# A minibinder against a winged helix DNA-binding protein

The surface covered by the binder spanned two short target helices, the loops beside them and a β-hairpin, the wing. The target was a winged helix DNA-binding protein from Alphaproteobacteria, possibly a single domain of it, and the binder had 63 residues and two helices. All structures and binding outcomes here were predicted by a model, and none was measured in an assay.

Target sequence: MTTTSDGEALSDNPVTGTLHTVTKEYFDLTRLIERLHRRLLDVVRNELINNGINQVNAVQAMLLANIGEEEIVIRDLTSRGYYLGSNVSYNIKKLVDLGFLTQTRAPHDKRSFTICLTDKGKQVSELIGTLQGQLAERFVGEIVDVDEVKAGTKLLRRLERSYTDYIDFGDL

Starting binder: SNYPETLEELKDGFEFLLEQYEYYIENFDPDDDEEDIRKYDKFFKEEFEQFGRLFIYFALYKN

Here is the predicted structure of the unmutated complex.
């Protein structure tokens, strides 16, 4: 694929051209987010395979890594952006049964339970954390610079807040 | 897999959701913060809807 939007480079109407360009760039971004998420999970899956870990998949391993040393109320997992897809209860139950998570009554919220990592869960979390550090050392400075990472992070955080607001309030 | 692949796995996940919901209902306090109540309601509604779709999928497409 050698062309870079030849058919979308319209300039005969600045307002129409700008709207078309903005729409195309937004669609390209959302598609890229989807593809990058898949590739990141592939990287994590390969790391799990290379370390003989077959009880959890890449999404579950990322969840364990994102929990870290926290105690999290189960209700808050989706709002914290810890992606599990649509089956939070199933995945948490599975990870508790397999010994990666422990569940206790939440001391600060009598209506829910808190989860945190077991020692087994911490081993997976540390494996993923080490992988992430190695990738950062290889990529930042040679393939991307720190300012690009910061700008991308800022953009993605703004979109995340906008999507959250749209879901909660229908407000865009 | 992030999704149950057998009816037993689906059932186990749903029972876990029911335990969370029963505990929430047993400890419900109408004087609690309204925002927290709405967050719990949203969470449980979404979880029950997801399991409802999965049960329908299993009924239509699994042996």
């Amino acid at each position: 694929m050698t062309t870079t939007s030849d058919g979308e480079a319209l300039s005969d109407n600045p307002v129409t051209g700008t709207l078309h360009t903005v729409t195309k760039e937004y669609f390209d971004l959302t598609r890229l987010i989807e593809r990058l998420h898949r590739r990141l999970l592939d990287v994590v899956r390969n790391e799990l395979i290379n370390n003989g870990i077959n009880q959890v998949n890449a999404v579950q391993a990322m969840l364990l890594a994102n929990i870290g040393e926290e105690e999290i109320v189960i209700r808050d997992l989706t709002s914290r952006g810890y992606y599990l897809g649509s089956n939070v209860s199933y995945n948490i139950k599975k990870l508790v049964d397999l010994g990666f998570l422990t569940q206790t009554r939440a001391p600060h919220d009598k209506r829910s339970f808190t989860i945190c990592l077991t020692d087994k869960g911490k081993q997976v979390s540390e494996l993923i954390g080490t992988l992430q550090g190695q990738l950062a050392e290889r990529f930042v400075g040679e393939i991307v610079d720190v300012d690009e990472v910061k700008a991308g992070t800022k953009l993605l955080r703004r979109l995340e807040r906008s999507y959250t607001d749209y879901i909660d309030f229908g407000d865009l | 897999s992030n999704y149950p692949e057998t009816l037993e796995e689906l059932k186990d996940g749903f029972e876990f959701l029911l335990e969370q919901y029963e505990y929430y209902i047993e400890n419900f306090d109408p004087d609690d913060d309204e925002e927290d109540i709405r967050k719990y309601d949203k969470f449980f509604k979404e979880e029950f809807e997801q399991f409802g779709r999965l049960f329908i999928y299993f009924a239509l497409y699994k042996n």

Each mutant was made from the running best and compared with it. Mutations always refer to the binder.

## The centre of the interface

Y40S/F43W, in helix 2, greatly increased predicted affinity. Y40 had lain against the target's R75 and wing, whereas the small S40 hydrogen-bonded to R75. F43 had packed only against R75, but the larger W43 also reached the target's I74 and V88. The serine may have made room for the indole, though neither mutation was tested alone. This mutant became the running best.

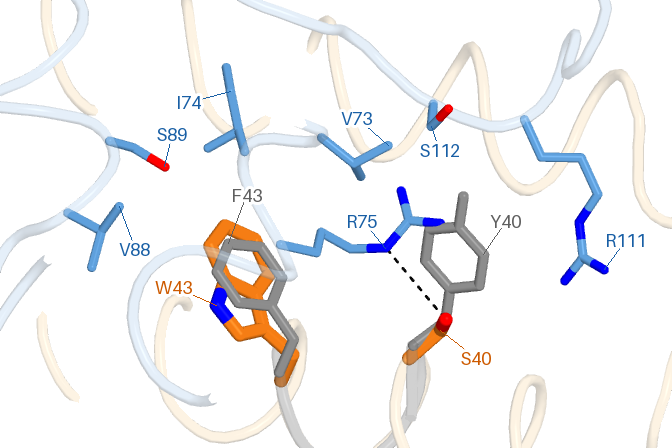
Y40S/F43W near the target's I74, R75 and V88, with old side chains gray, new ones orange and target residues blue. In every panel, a dashed line is a polar contact in that particular model; the text follows the consensus of the predictions, so the two can differ.

Q20M, in helix 1, made binding more likely, by the model. The glutamine had hydrogen-bonded to the target's S89 and touched F113. Methionine gave up the bond but packed against both residues and I74, suggesting that this greasy patch suited a nonpolar side chain. It was carried forward.

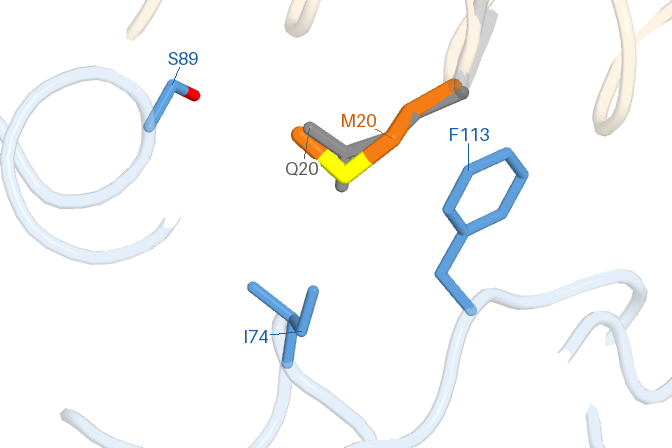
Q20M with the target's I74, S89 and F113.

With N2D/Y3G/Y23F, predicted affinity increased again. In the N-terminal loop, D2 exchanged the asparagine's hydrogen bond to the target's N57 for bonds to S86, while position 3 remained marginal. In helix 1, F23 kept the tyrosine's wing contacts and added the target's A106. Individual contributions were unresolved, and all three mutations entered the running best.

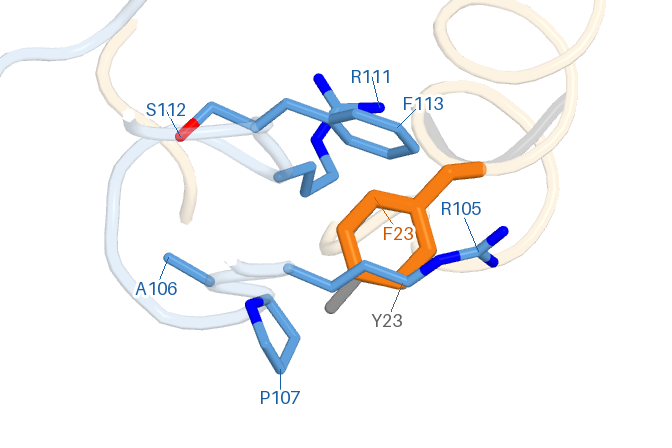
Y23F with the target's R105, A106, P107 and R111 to F113.

## Helix 1 along the target's helices and wing

E9N/F16A/N27L was far less likely to bind, by the model, which found no reliable placement for it. E9 had hydrogen-bonded to the target's Y90, N27 had touched R111, and F16 had nestled among I74, I92, K93 and F113. Removing that ring was a plausible cause, but not an isolated one.

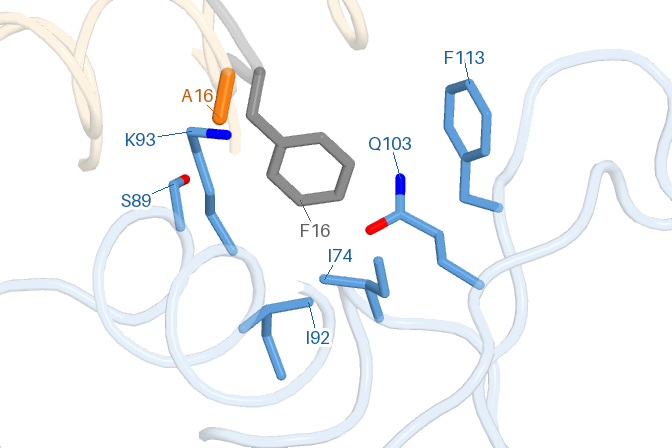
F16A with the target's I74, I92, K93 and F113.

L17N/E19Q/F23I sharply decreased predicted affinity. N17 gained a hydrogen bond to the target's S89, which leucine had only grazed. However, neutral Q19 lost the glutamate's salt bridge to the target's R105, and I23 retained only R105 and F113 from the ring's broad wing contact. Those losses probably outweighed the new bond.

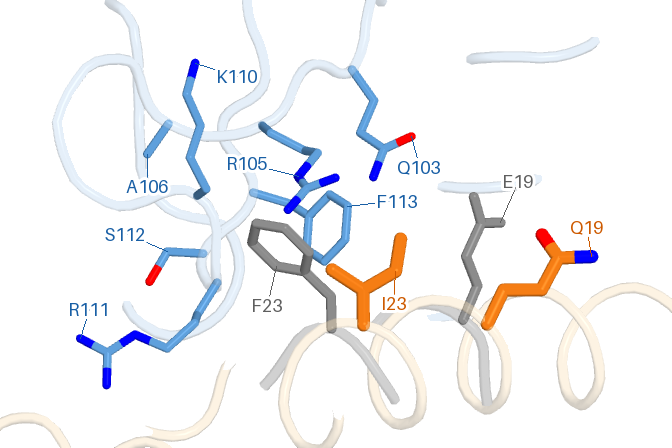
F23I and E19Q with the target's R105, R111 and F113.

For E19Y/N27Q/E47I, predicted affinity fell steeply. The binder shifted on the target: Y19 touched F113 but lacked the R105 salt bridge, and Q27 only brushed R111. In helix 2, I47 lay against the target's G85, unable to replace the glutamate's hydrogen bonds to S89.

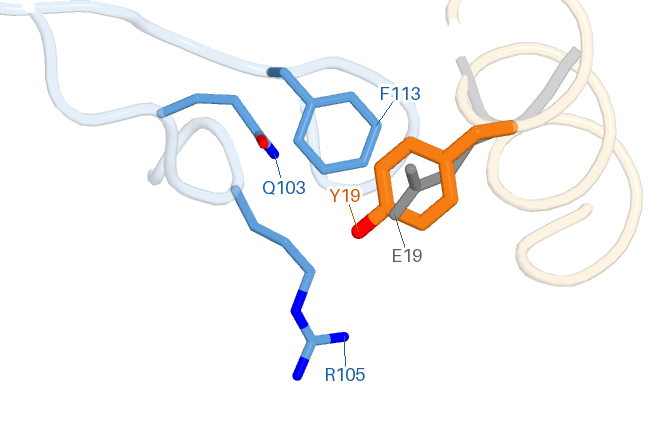
E19Y with the target's Q103, R105 and F113.

## Helix 2 and the rim

D12E/L54Q lowered predicted affinity. Position 12, in helix 1, only skimmed the target's K93 with either acid, and Q54 added a hydrogen bond to the target's N87. Binder E19 lost some packing against R105, but the local contacts offered little explanation.

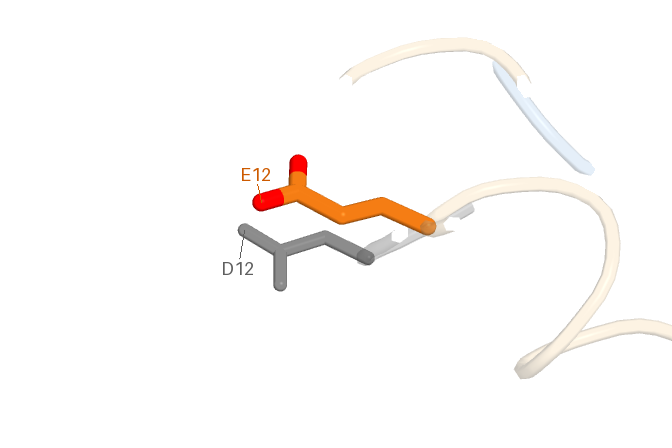
D12E, with no target residue close enough to be drawn.

The model rated G3L/W43F/F44L much less likely to bind. L3 remained at the fringe, F43 reached the same target residues as tryptophan, and L44 lost the phenylalanine's contact with the target's R75. Less aromatic surface against that arginine may have mattered, as may the loss of glycine's flexibility.

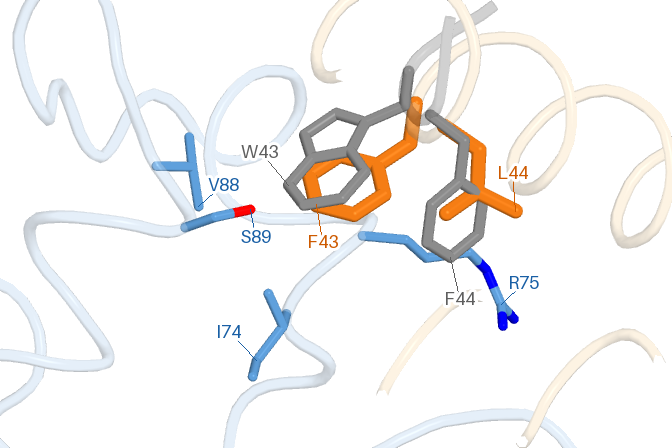
W43F and F44L with the target's I74, R75 and V88.

K42R decreased predicted affinity. The lysine had no stable target contact, whereas R42 and binder K39 both formed salt bridges to D168, near the target's C-terminus. These added contacts did not account for the decline.

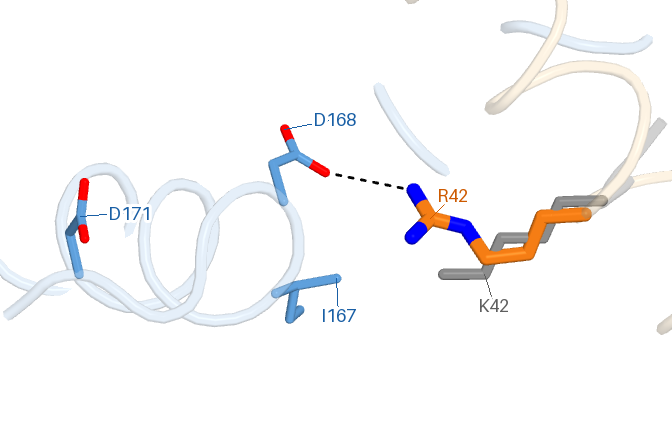
K42R with the target's I167, D168 and D171.

A large drop in predicted affinity followed S1A/E9R/R38H. A1 and H38 had no lasting target contact, and their predecessors had little or none. R9 lost the glutamate's hydrogen bond and packing with the target's Y90 and sat near K94, perhaps an unwelcome neighbour for another positive charge.

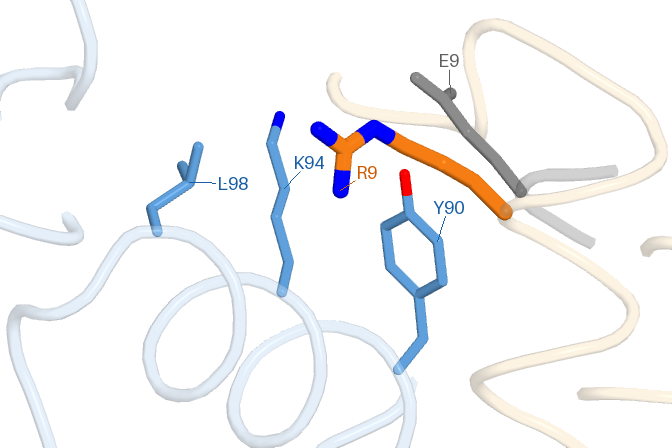
E9R with the target's Y90, K94 and L98.

E19F/F28Q/L54Y was much less likely to bind, by the model. F19 kept contact with the target's F113 but not R105, and Q28, in the loop between the helices, lost a faint contact with R111. Y54 gained a hydrogen bond to the target's S86. The missing salt bridge was again a suspect.

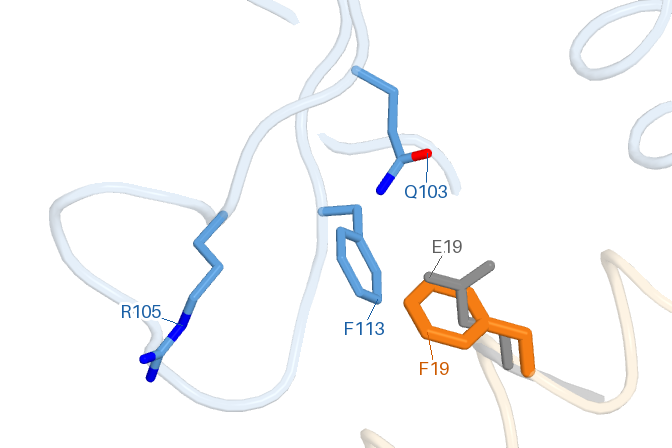
E19F with the target's Q103, R105 and F113.

L54Q alone left predicted affinity about the same. Glutamine hydrogen-bonded to the target's N87, which leucine had hardly reached, but such a rim bond may gain little over bonding to water. This pointed to D12E as the likelier liability in the earlier pair. L54 stayed in the running best.

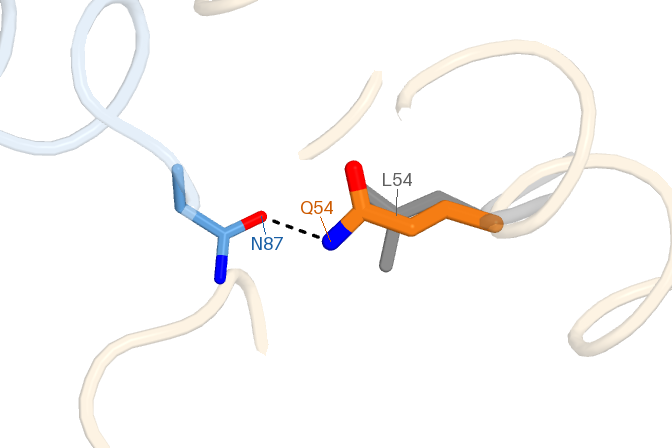
L54Q with the target's N87.

K45E made binding less likely, by the model. Neither side chain held a target contact, although hydrogen bonds from binder D2 and Q50 to the target's S86 and N87 disappeared. The charge reversal presumably acted indirectly.

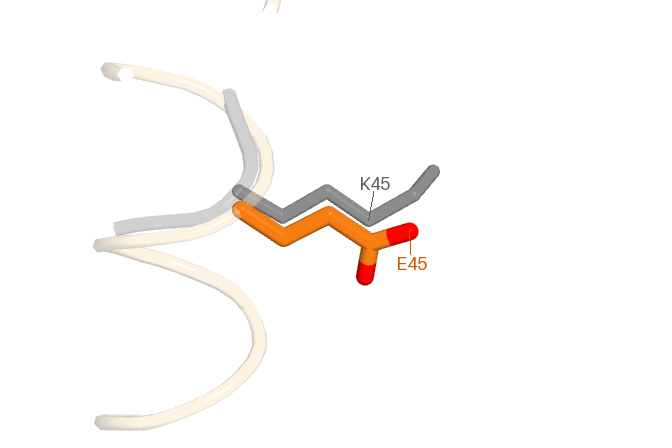
K45E, with no target residue close enough to be drawn.

## The wing and the binder's N-terminal end

Y24L/F44Y/E47R cut predicted affinity severely, and the model could not place it with confidence. Y24 had packed against the target's R75 and R111 and hydrogen-bonded to R111, F44 had touched R75, and E47 had bonded to S89. With all three changed, none could be singled out.

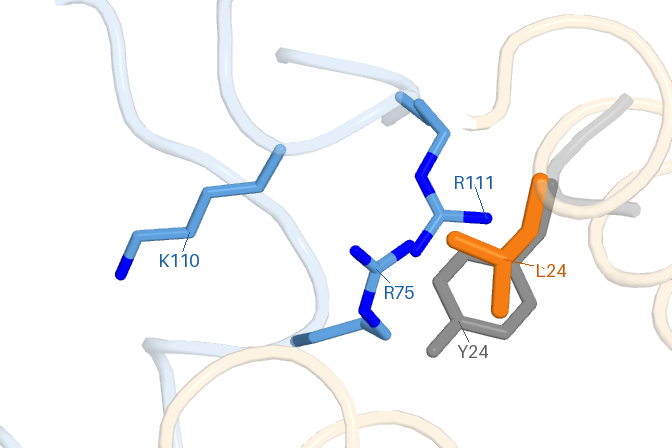
Y24L, laid onto the earlier design's pose, with the target's R75, K110 and R111.

Under K11E/D12E, predicted affinity decreased greatly. Position 11 stayed clear of the target, while E12, unlike the shorter aspartate, approached the target's D97. Binder Y24 also lost its hydrogen bonds to R111. Repulsion may have contributed, although the earlier D12E mutant had not shown that close approach.

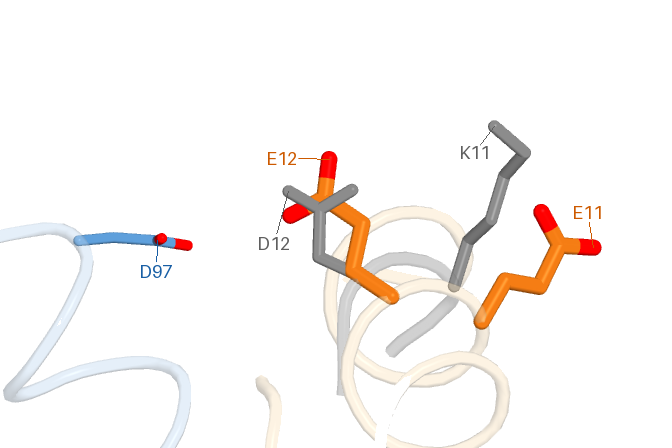
D12E and K11E with the target's D97.

D2P was about as likely to bind as the running best, by the model. Proline lost the aspartate's hydrogen bonds to the target's S86 and N87 but kept the backbone bond to N91. The lost bonds therefore seemed dispensable, and a weak explanation for declines in other mutants that lacked them. D2 was retained.

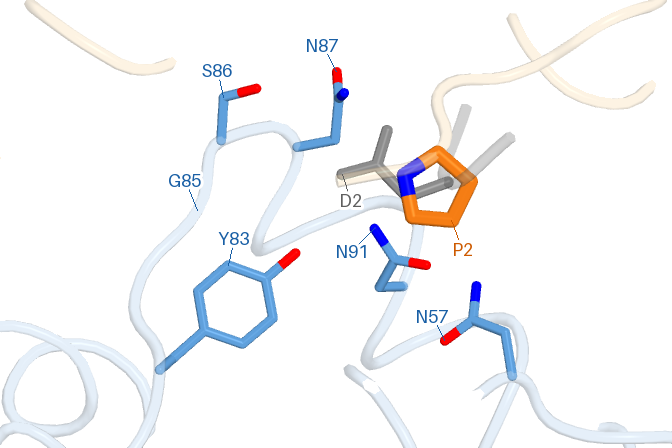
D2P with the target's S86, N87 and N91.

E19R/F28L brought a large decrease in predicted affinity. L28 skimmed the target's R111 as phenylalanine had, but R19 lost hold of both R105 and F113, as might be expected when an arginine replaces another arginine's acidic partner. Binder F16 also slipped off the target's I74 and F113.

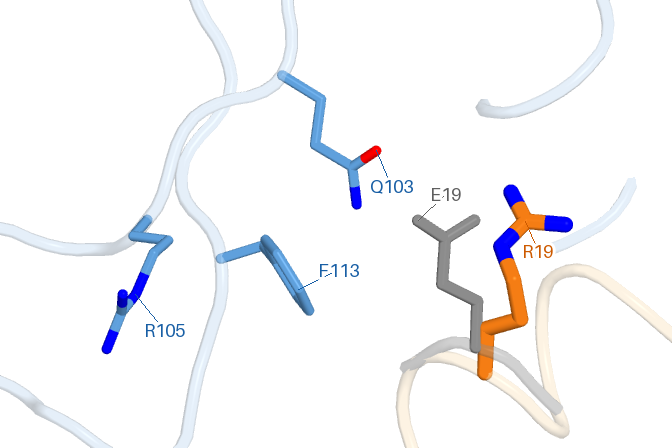
E19R with the target's Q103, R105 and F113.

By the model, F23S/Y24E was far less likely to bind. S23 hydrogen-bonded to the target's R105 and the R111 backbone, and E24 formed salt bridges with R75 and R111. These polar contacts apparently could not replace two rings lying against the wing and the arginine side chains.

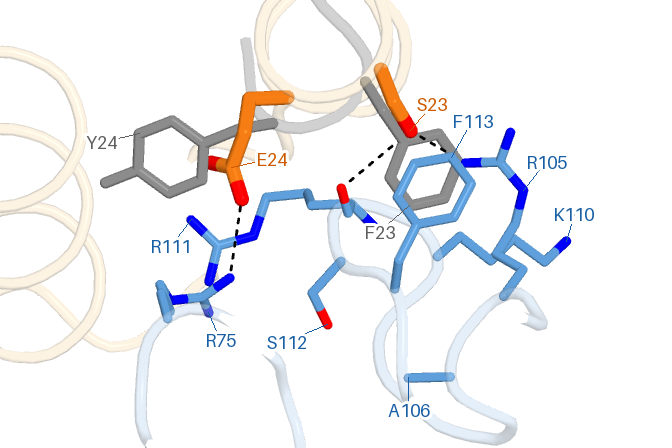
F23S and Y24E with the target's R75, R105, R111 and F113.

Predicted affinity fell greatly with S1P/E9D/E19R. P1 gained a backbone hydrogen bond to the target's N57, which serine had only brushed. The shorter D9 still touched the target's Y90 but no longer bonded to it, and R19 again lacked the R105 salt bridge. Either loss could have contributed.

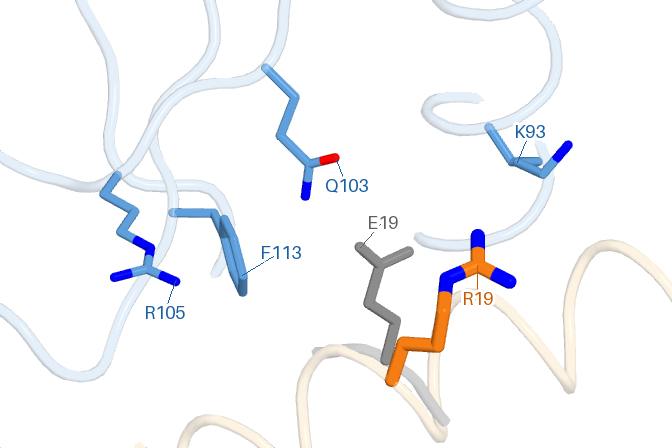
E19R with the target's K93, R105 and F113.

## The complex as a whole

The overall best carried N2D/Y3G/Q20M/Y23F/Y40S/F43W. Its predicted affinity was far higher than that of the starting binder, and its interface was modelled with confidence.

Final binder: SDGPETLEELKDGFEFLLEMYEFYIENFDPDDDEEDIRKSDKWFKEEFEQFGRLFIYFALYKN

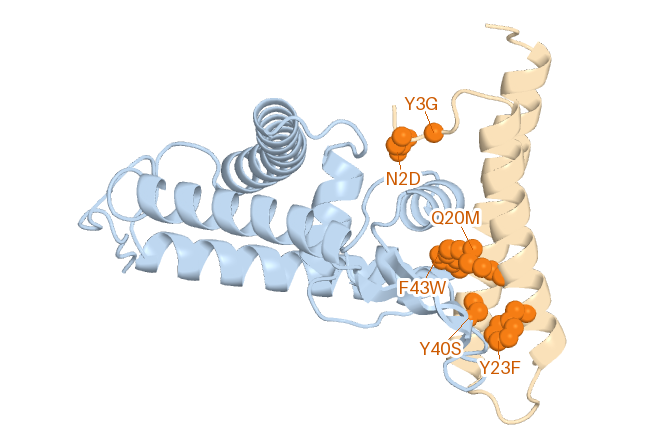
The final complex, with the target pale blue, the binder pale orange and side chains that differ from the start as orange spheres.

## What this target wants from a binder

The predictions favored a nonpolar centre: binder F16 and M20 against the target's I74 and F113, aromatic rings at 23 and 24 along the wing, and W43 and F44 against R75, beside a small S40. Of these preferences, only methionine at 20 was tested on its own.

Around that centre they favored glutamates at binder positions 9, 19 and 47, paired with the target's Y90, R105 and S89. Every mutant that replaced one had far lower predicted affinity, though always alongside other mutations. Positions 2 and 54 each tolerated a substitution.

The predictions disfavored shrinking the aromatic side chains or trading them for polar ones, lengthening D12, and making the K42R or K45E change at the edge. An added hydrogen bond or salt bridge did not by itself imply higher predicted affinity.